# Mutations in a minibinder against an HTH cro/C1-type domain-containing protein

The binder covered a mostly helical surface of its target, an HTH cro/C1-type domain-containing protein. This surface comprised a stretch rich in aromatic residues, a second helix with an arginine-bearing loop before it, and a proline-rich segment near the N-terminus.

Target sequence: MSMHNPPHPGEFIKATYMDPYGLSCRYLAKQLDVAASTLNRILKGQSGISPEMALRLSKALGRSPESWLAMQQAYDLWIIRKEIRLDDVHKVELSAL

Starting binder, 63 residues: SAREMFREDLRELRELFERLRRRKRERGEGTPETERRIREAYEKAKKILYYLYFDDPDFESYF

Computed backbone of the complex, before any changes:
Amino acid sequence: MSMHNPPHPGEFIKATYMDPYGLSCRYLAKQLDVAASTLNRILKGQSGISPEMALRLSKALGRSPESWLAMQQAYDLWIIRKEIRLDDVHKVELSAL
Amino acid sequence: SAREMFREDLRELRELFERLRRRKRERGEGTPETERRIREAYEKAKKILYYLYFDDPDFESYF
């Protein structure tokens, strides 16, 4: 997989837990105690992993909530770094204050 | 450290896919195609973990 467009955490859930084990979105959403539409938006990359969802994913699938949140953070930063312009953002020289 | 966190996540990933491989063999589904698909899924998941912890193409030299 090319890293030019890093995968959304939803792709990780599909590739690691759902596809290999044959888990449906309906079944996993029931285990997570969320609506299937809520999980589906995450799987499609239309919604991110909130702290609450990170706790649910940790209990249901494993890994720490921090690991799940870090995955979302990495995706968000990678995307926004390509879109944001920082030319007018300047370093604060704290020693001069 | 990020290196230690990566090692733990990678260990969990390995155990997950080894369990899957064992499950498939016990069900009589340990075909070469199944083994190939499991390996591909593991490698995909590992690349995702590698990217999340290390944004450095040369970092593999530390493993």

All structures and binding effects described here were computed and, however plausible, were not measured. Each round was built on the running best and compared with it. Target residues are labelled as such; all others belong to the binder.

## Round 1: Arg23Leu + Leu52Thr

Arg23Leu + Leu52Thr greatly improved predicted binding and became the running best. In helix 2, Leu52 had rested on target Met71, whereas the smaller threonine met both target Ala70 and Met71, suggesting a closer fit. In helix 1, Arg23 had grazed target Tyr21, and Leu23 made no consistent contact. Neither mutation was tested alone.

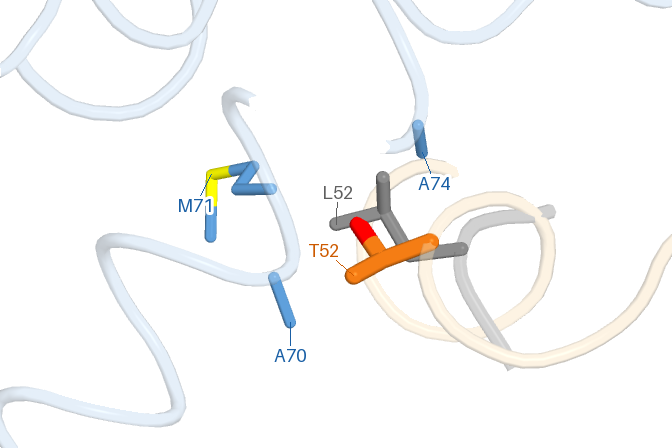
Leu52Thr is shown with the old side chain in gray, the new one in orange, and target Ala70, Met71 and Ala74 in blue. Throughout, dashed lines are the polar contacts of just the one model drawn; the text follows the consensus of the predictions, so the two can differ.

## Round 2: Leu20Met + Tyr51Asn

The predicted effect of Leu20Met + Tyr51Asn was strongly negative, and the pair was dropped. Met20 in helix 1 still lay against target Pro20 and Tyr21 but lost the backbone hydrogen bond to the latter. In helix 2, Asn51 gave up the tyrosine's packing against target His4 and only brushed target Ala74. Either loss could have mattered.

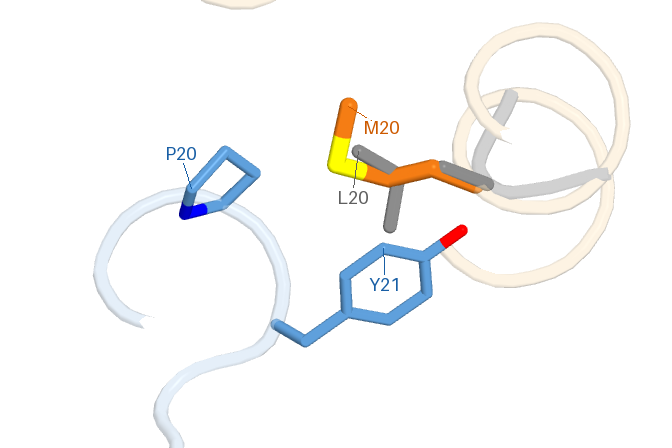
Leu20Met is shown beside target Pro20 and Tyr21.

## Round 3: Glu12Tyr + Ile48Asp

Glu12Tyr + Ile48Asp was predicted to stabilize the complex and was carried forward. Glu12 in helix 1 had touched only target Arg63. The tyrosine spread across target Tyr17, Gly62 and Arg63, hydrogen bonding to target Tyr17 and the backbone of target Leu61. In helix 2, Asp48 stayed against target Pro7 and Phe12 but lost target Met71. The tyrosine's wider reach may have helped, although its contribution was not isolated.

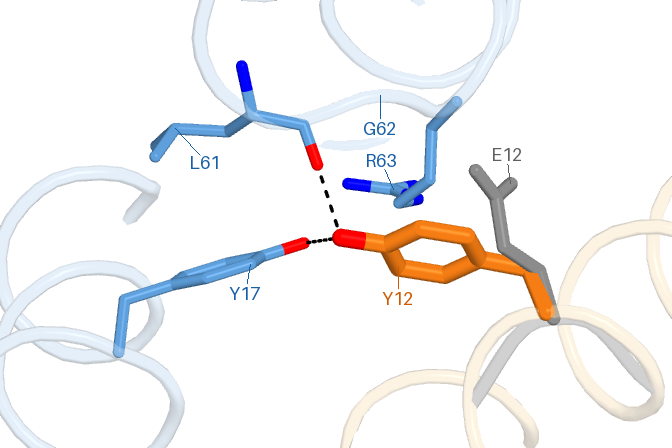
Glu12Tyr is shown with target Tyr17, Leu61, Gly62 and Arg63.

## Round 4: Asp9His + Tyr51Leu

Predicted binding was sharply reduced by Asp9His + Tyr51Leu, so the running best stood. Asp9 in helix 1 had formed a salt bridge with target Arg63 and a hydrogen bond with target Ser67; histidine kept only the latter. Leu51 still met target His4 and added target Pro6, making the lost charge pair a plausible cause.

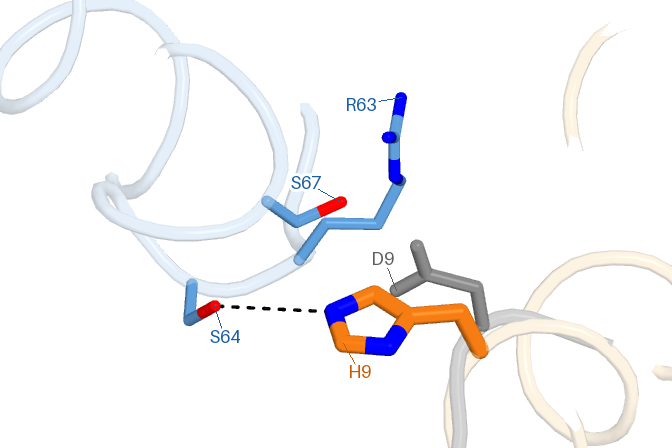
Asp9His is shown near target Arg63, Ser64 and Ser67.

## Round 5: Asp9Asn + Leu20Trp

Asp9Asn + Leu20Trp was expected to reduce affinity severely and was discarded. The variant could not be placed reliably on the target, so its contacts were unknown. Asparagine removed the charge that had paired with target Arg63, and tryptophan may have been too bulky beside target Pro20 and Tyr21.

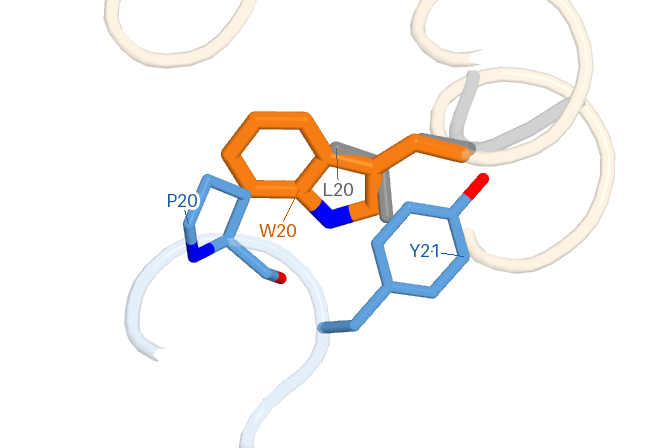
Leu20Trp is overlaid on the earlier design's pose, with target Pro20 and Tyr21.

## Round 6: Leu16Phe + Thr52Ile

Leu16Phe + Thr52Ile had a negative predicted effect and was not kept. Phe16 in helix 1 retained target Tyr17 and Tyr21 and reached target Leu61, but lost the backbone hydrogen bond to target Tyr21. Ile52 kept the threonine's partners. The binder shifted, perhaps to accommodate the ring, and Met5 left target Glu66 and Ser67.

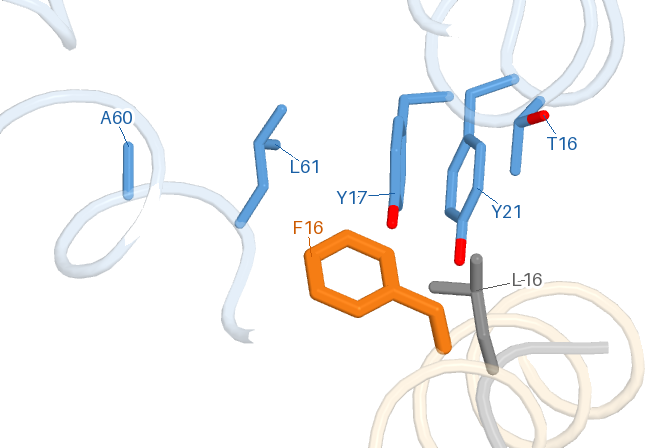
Leu16Phe is shown among target Thr16, Tyr17, Tyr21, Ala60 and Leu61.

## Round 7: Tyr12Glu + Pro57Ile

With Tyr12Glu + Pro57Ile, predicted binding improved, giving a new running best. The restored glutamate traded the tyrosine's broad packing for a hydrogen bond to the backbone of target Arg63. In the loop after helix 2, Pro57 had skimmed target Ser2 and His4, while isoleucine found no lasting partner. These contacts did not explain the gain.

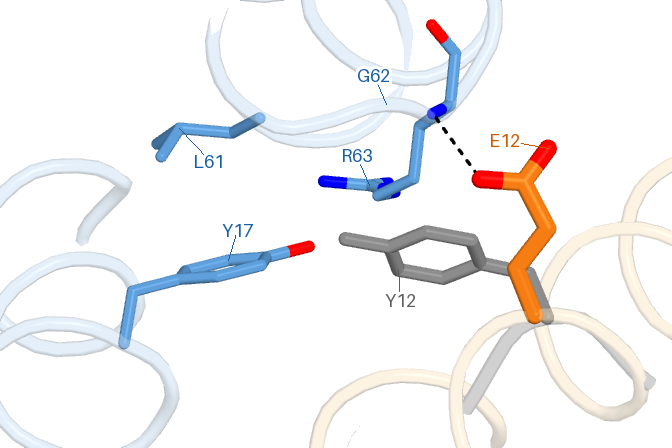
Tyr12Glu is shown with target Tyr17, Leu61, Gly62 and Arg63.

## Round 8: Met5Lys + Asp56Phe

Met5Lys + Asp56Phe was predicted to destabilize the complex greatly and was set aside. No dependable binding geometry emerged. Met5 in helix 1 had lain against target Glu66 and Ser67, where a lysine might be repelled by nearby target Arg63. Loop residue Asp56 had made no persistent contact, though its replacement may also have contributed.

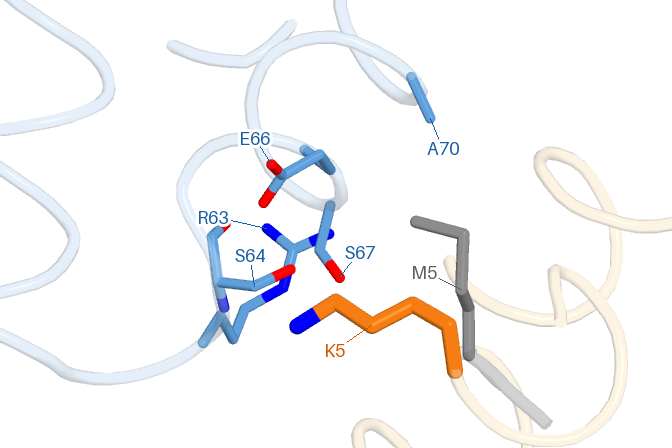
Met5Lys is overlaid on the earlier design's pose, with target Arg63, Ser64, Glu66, Ser67 and Ala70.

## Round 9: Leu16Ala + Lys47His

Leu16Ala + Lys47His markedly reduced predicted binding and was dropped. Ala16 kept the backbone hydrogen bond to target Tyr21 but was apparently too short to pack against target Tyr17 and Tyr21. In helix 2, His47 lost the lysine's contact with target His4. Leu20's backbone hydrogen bond and Leu23's packing, both involving target Tyr21, also disappeared.

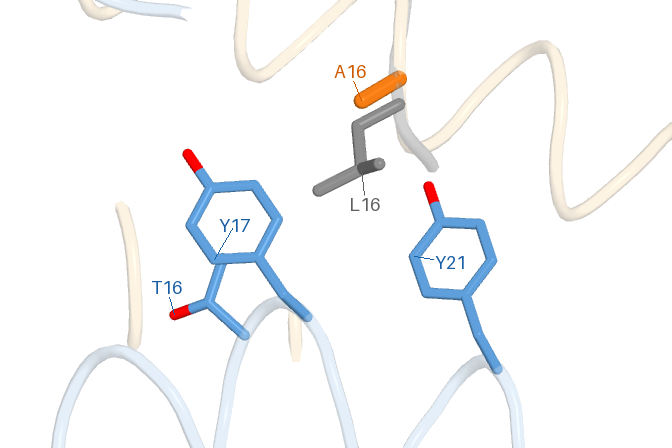
Leu16Ala is shown beside target Thr16, Tyr17 and Tyr21.

## Round 10: Tyr51Phe + Asp55Glu

Predicted binding was essentially unchanged by Tyr51Phe + Asp55Glu, and the running best was retained. Phe51 met target His4 as tyrosine had, suggesting that the hydroxyl was dispensable. In the loop, Glu55 formed a salt bridge with target Arg81 that the shorter aspartate had lacked, without evident net benefit.

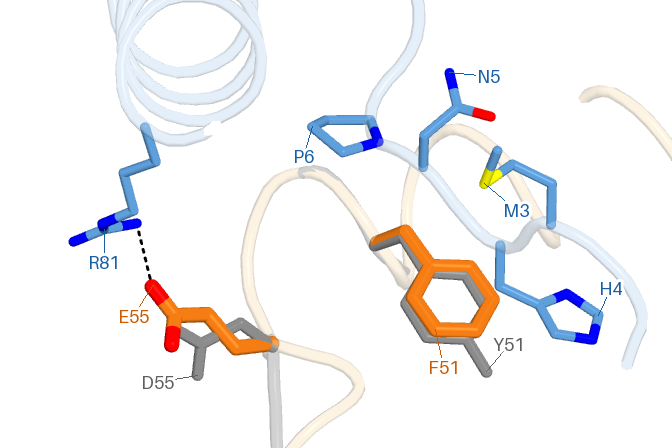
Tyr51Phe + Asp55Glu is shown with target Met3, His4, Asn5, Pro6 and Arg81.

## Round 11: Leu49Ile + Thr52Phe

Leu49Ile + Thr52Phe had a large negative predicted effect and was rejected. Ile49 in helix 2 preserved contact with target Phe12. Phe52 kept target Met71 but exchanged target Ala70 for target Pro6, Pro7 and Phe12. Despite its added contacts, the ring may have fitted poorly in a space suited to threonine, or the β-branched isoleucine may have strained the helix.

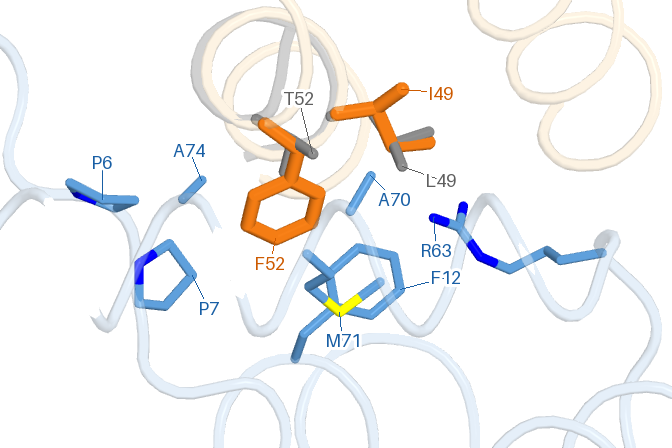
Leu49Ile + Thr52Phe is shown with target Pro6, Pro7, Phe12, Arg63, Ala70, Met71 and Ala74.

## Round 12: Met5Asn + Leu16Phe

A substantial reduction in affinity was expected from Met5Asn + Leu16Phe, which was not adopted. The shorter, polar Asn5 lost the methionine's hold on target Glu66 and Ser67. Phe16 remained against target Tyr17 and Tyr21, but positions 16 and 20 both lost their backbone hydrogen bonds to target Tyr21, again suggesting that the ring fitted awkwardly.

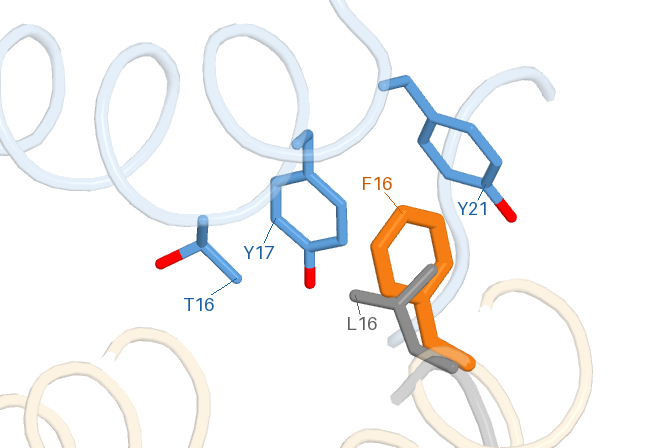
Leu16Phe is shown beside target Thr16, Tyr17 and Tyr21.

## Round 13: Asp9Glu + Leu23Glu

Asp9Glu + Leu23Glu was predicted to be strongly destabilizing, leaving the running best in place. Glu9 preserved the salt bridge to target Arg63 and the hydrogen bond to target Ser67, yet Met5 lost its packing. Glu23 scarcely reached target Tyr21, on which leucine had rested, and Leu20 lost its hydrogen bond there. Extra length at position 9 or charge beside the aromatic ring could have been responsible.

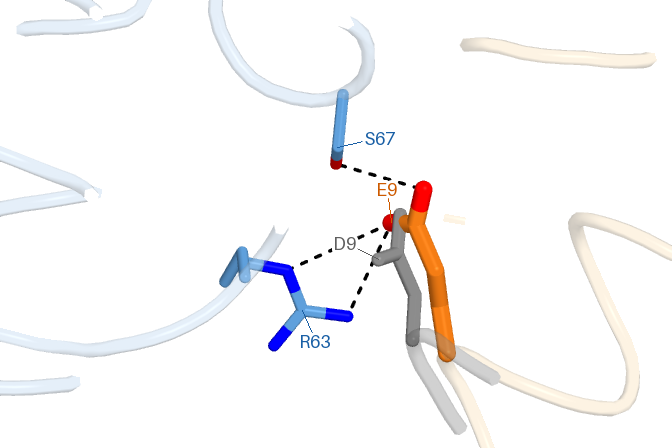
Asp9Glu is shown with target Arg63 and Ser67.

## Round 14: Asp9Gln + Asp55Met

Predicted binding was greatly reduced with Asp9Gln + Asp55Met, and neither was kept. Neutral Gln9 hydrogen bonded to target Arg63 in place of the salt bridge, while Met5 and Tyr53 both lost contact with target Ser67. New packing by Met55 against target Pro6, Ala74 and Leu77 apparently did not compensate.

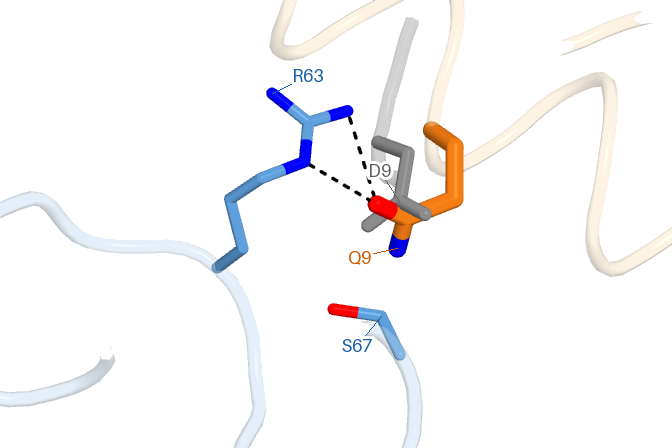
Asp9Gln is shown with target Arg63 and Ser67.

## Round 15: Asp9Tyr + Leu23Val

The predicted effect of Asp9Tyr + Leu23Val was heavily negative, and the variant was discarded. Its placement was too uncertain to assign contacts. Tyrosine could not replace the aspartate's charge opposite target Arg63, and valine may have fallen short of target Tyr21.

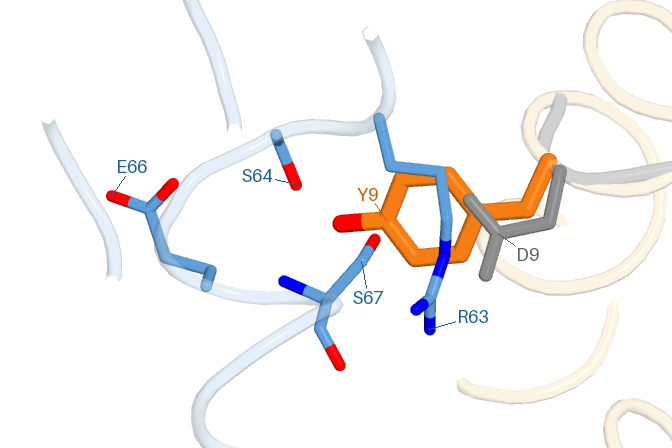
Asp9Tyr is overlaid on the earlier design's pose, with target Arg63, Ser64, Glu66 and Ser67.

## Round 16: Glu12Trp + Asp55Trp

Glu12Trp + Asp55Trp was expected to reduce affinity and was not carried forward. Trp12 covered target Phe12, Thr16, Gly62 and Arg63, and hydrogen bonded to the target backbone at Leu61 instead of Arg63. Position 55, previously unengaged, reached target Pro6 and Arg81. The added contacts offered no clear reason for the decline.

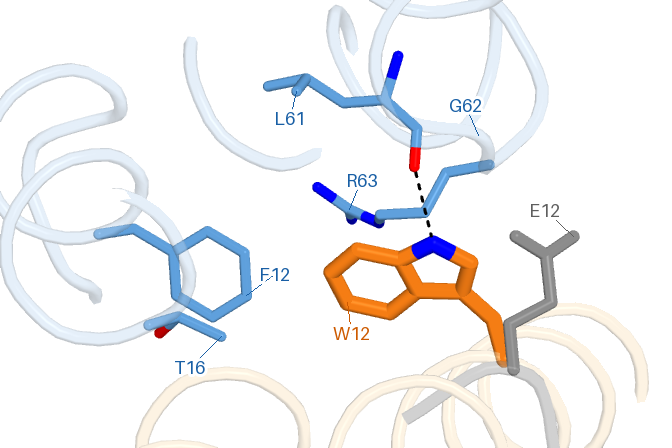
Glu12Trp is shown among target Phe12, Thr16, Leu61, Gly62 and Arg63.

## Arg23Leu + Ile48Asp + Leu52Thr + Pro57Ile

The best design overall came from round 7 and carried these four mutations. Its predicted binding was greatly improved over the start, and its interface was modelled with confidence.

Final binder: SAREMFREDLRELRELFERLRRLKRERGEGTPETERRIREAYEKAKKDLYYTYFDDIDFESYF

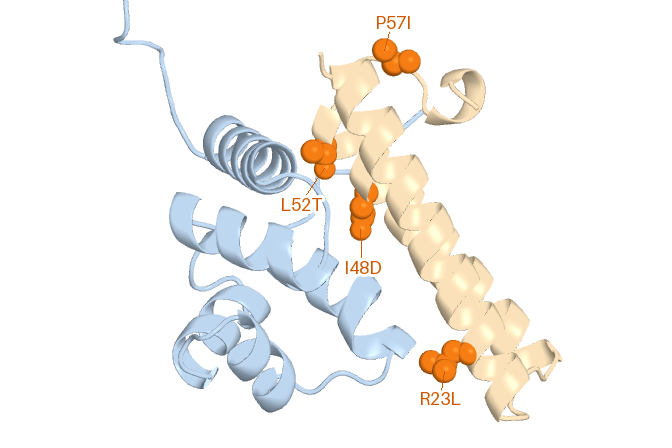
The whole final complex is shown with the target in pale blue, the binder in pale orange, and side chains that differ from the start as orange spheres.

Because mutations came in pairs, preferences at single positions remain inferences. On helix 1, the predictions most consistently favored Asp9, a short acid facing target Arg63 and Ser67. They also favored Met5 against target Glu66 and Ser67, and leucines at 16, 20 and 23 along the patch formed by target Tyr17, Pro20 and Tyr21. Phe17, never varied, covered target Thr16 and Pro20.

On helix 2, the predictions favored a small residue, threonine, at 52 against target Ala70 and Met71, and an aromatic ring at 51 beside target His4, which Lys47 and Asp48 also engaged. Asp48 and Leu49 covered target Phe12.

The predictions argued against replacing Asp9, even with glutamate, putting polar residues at 5 or charged ones at 23, enlarging or shrinking Leu16, and adding bulk at 20 or 52. Extra contacts from loop position 55 never accompanied a predicted gain.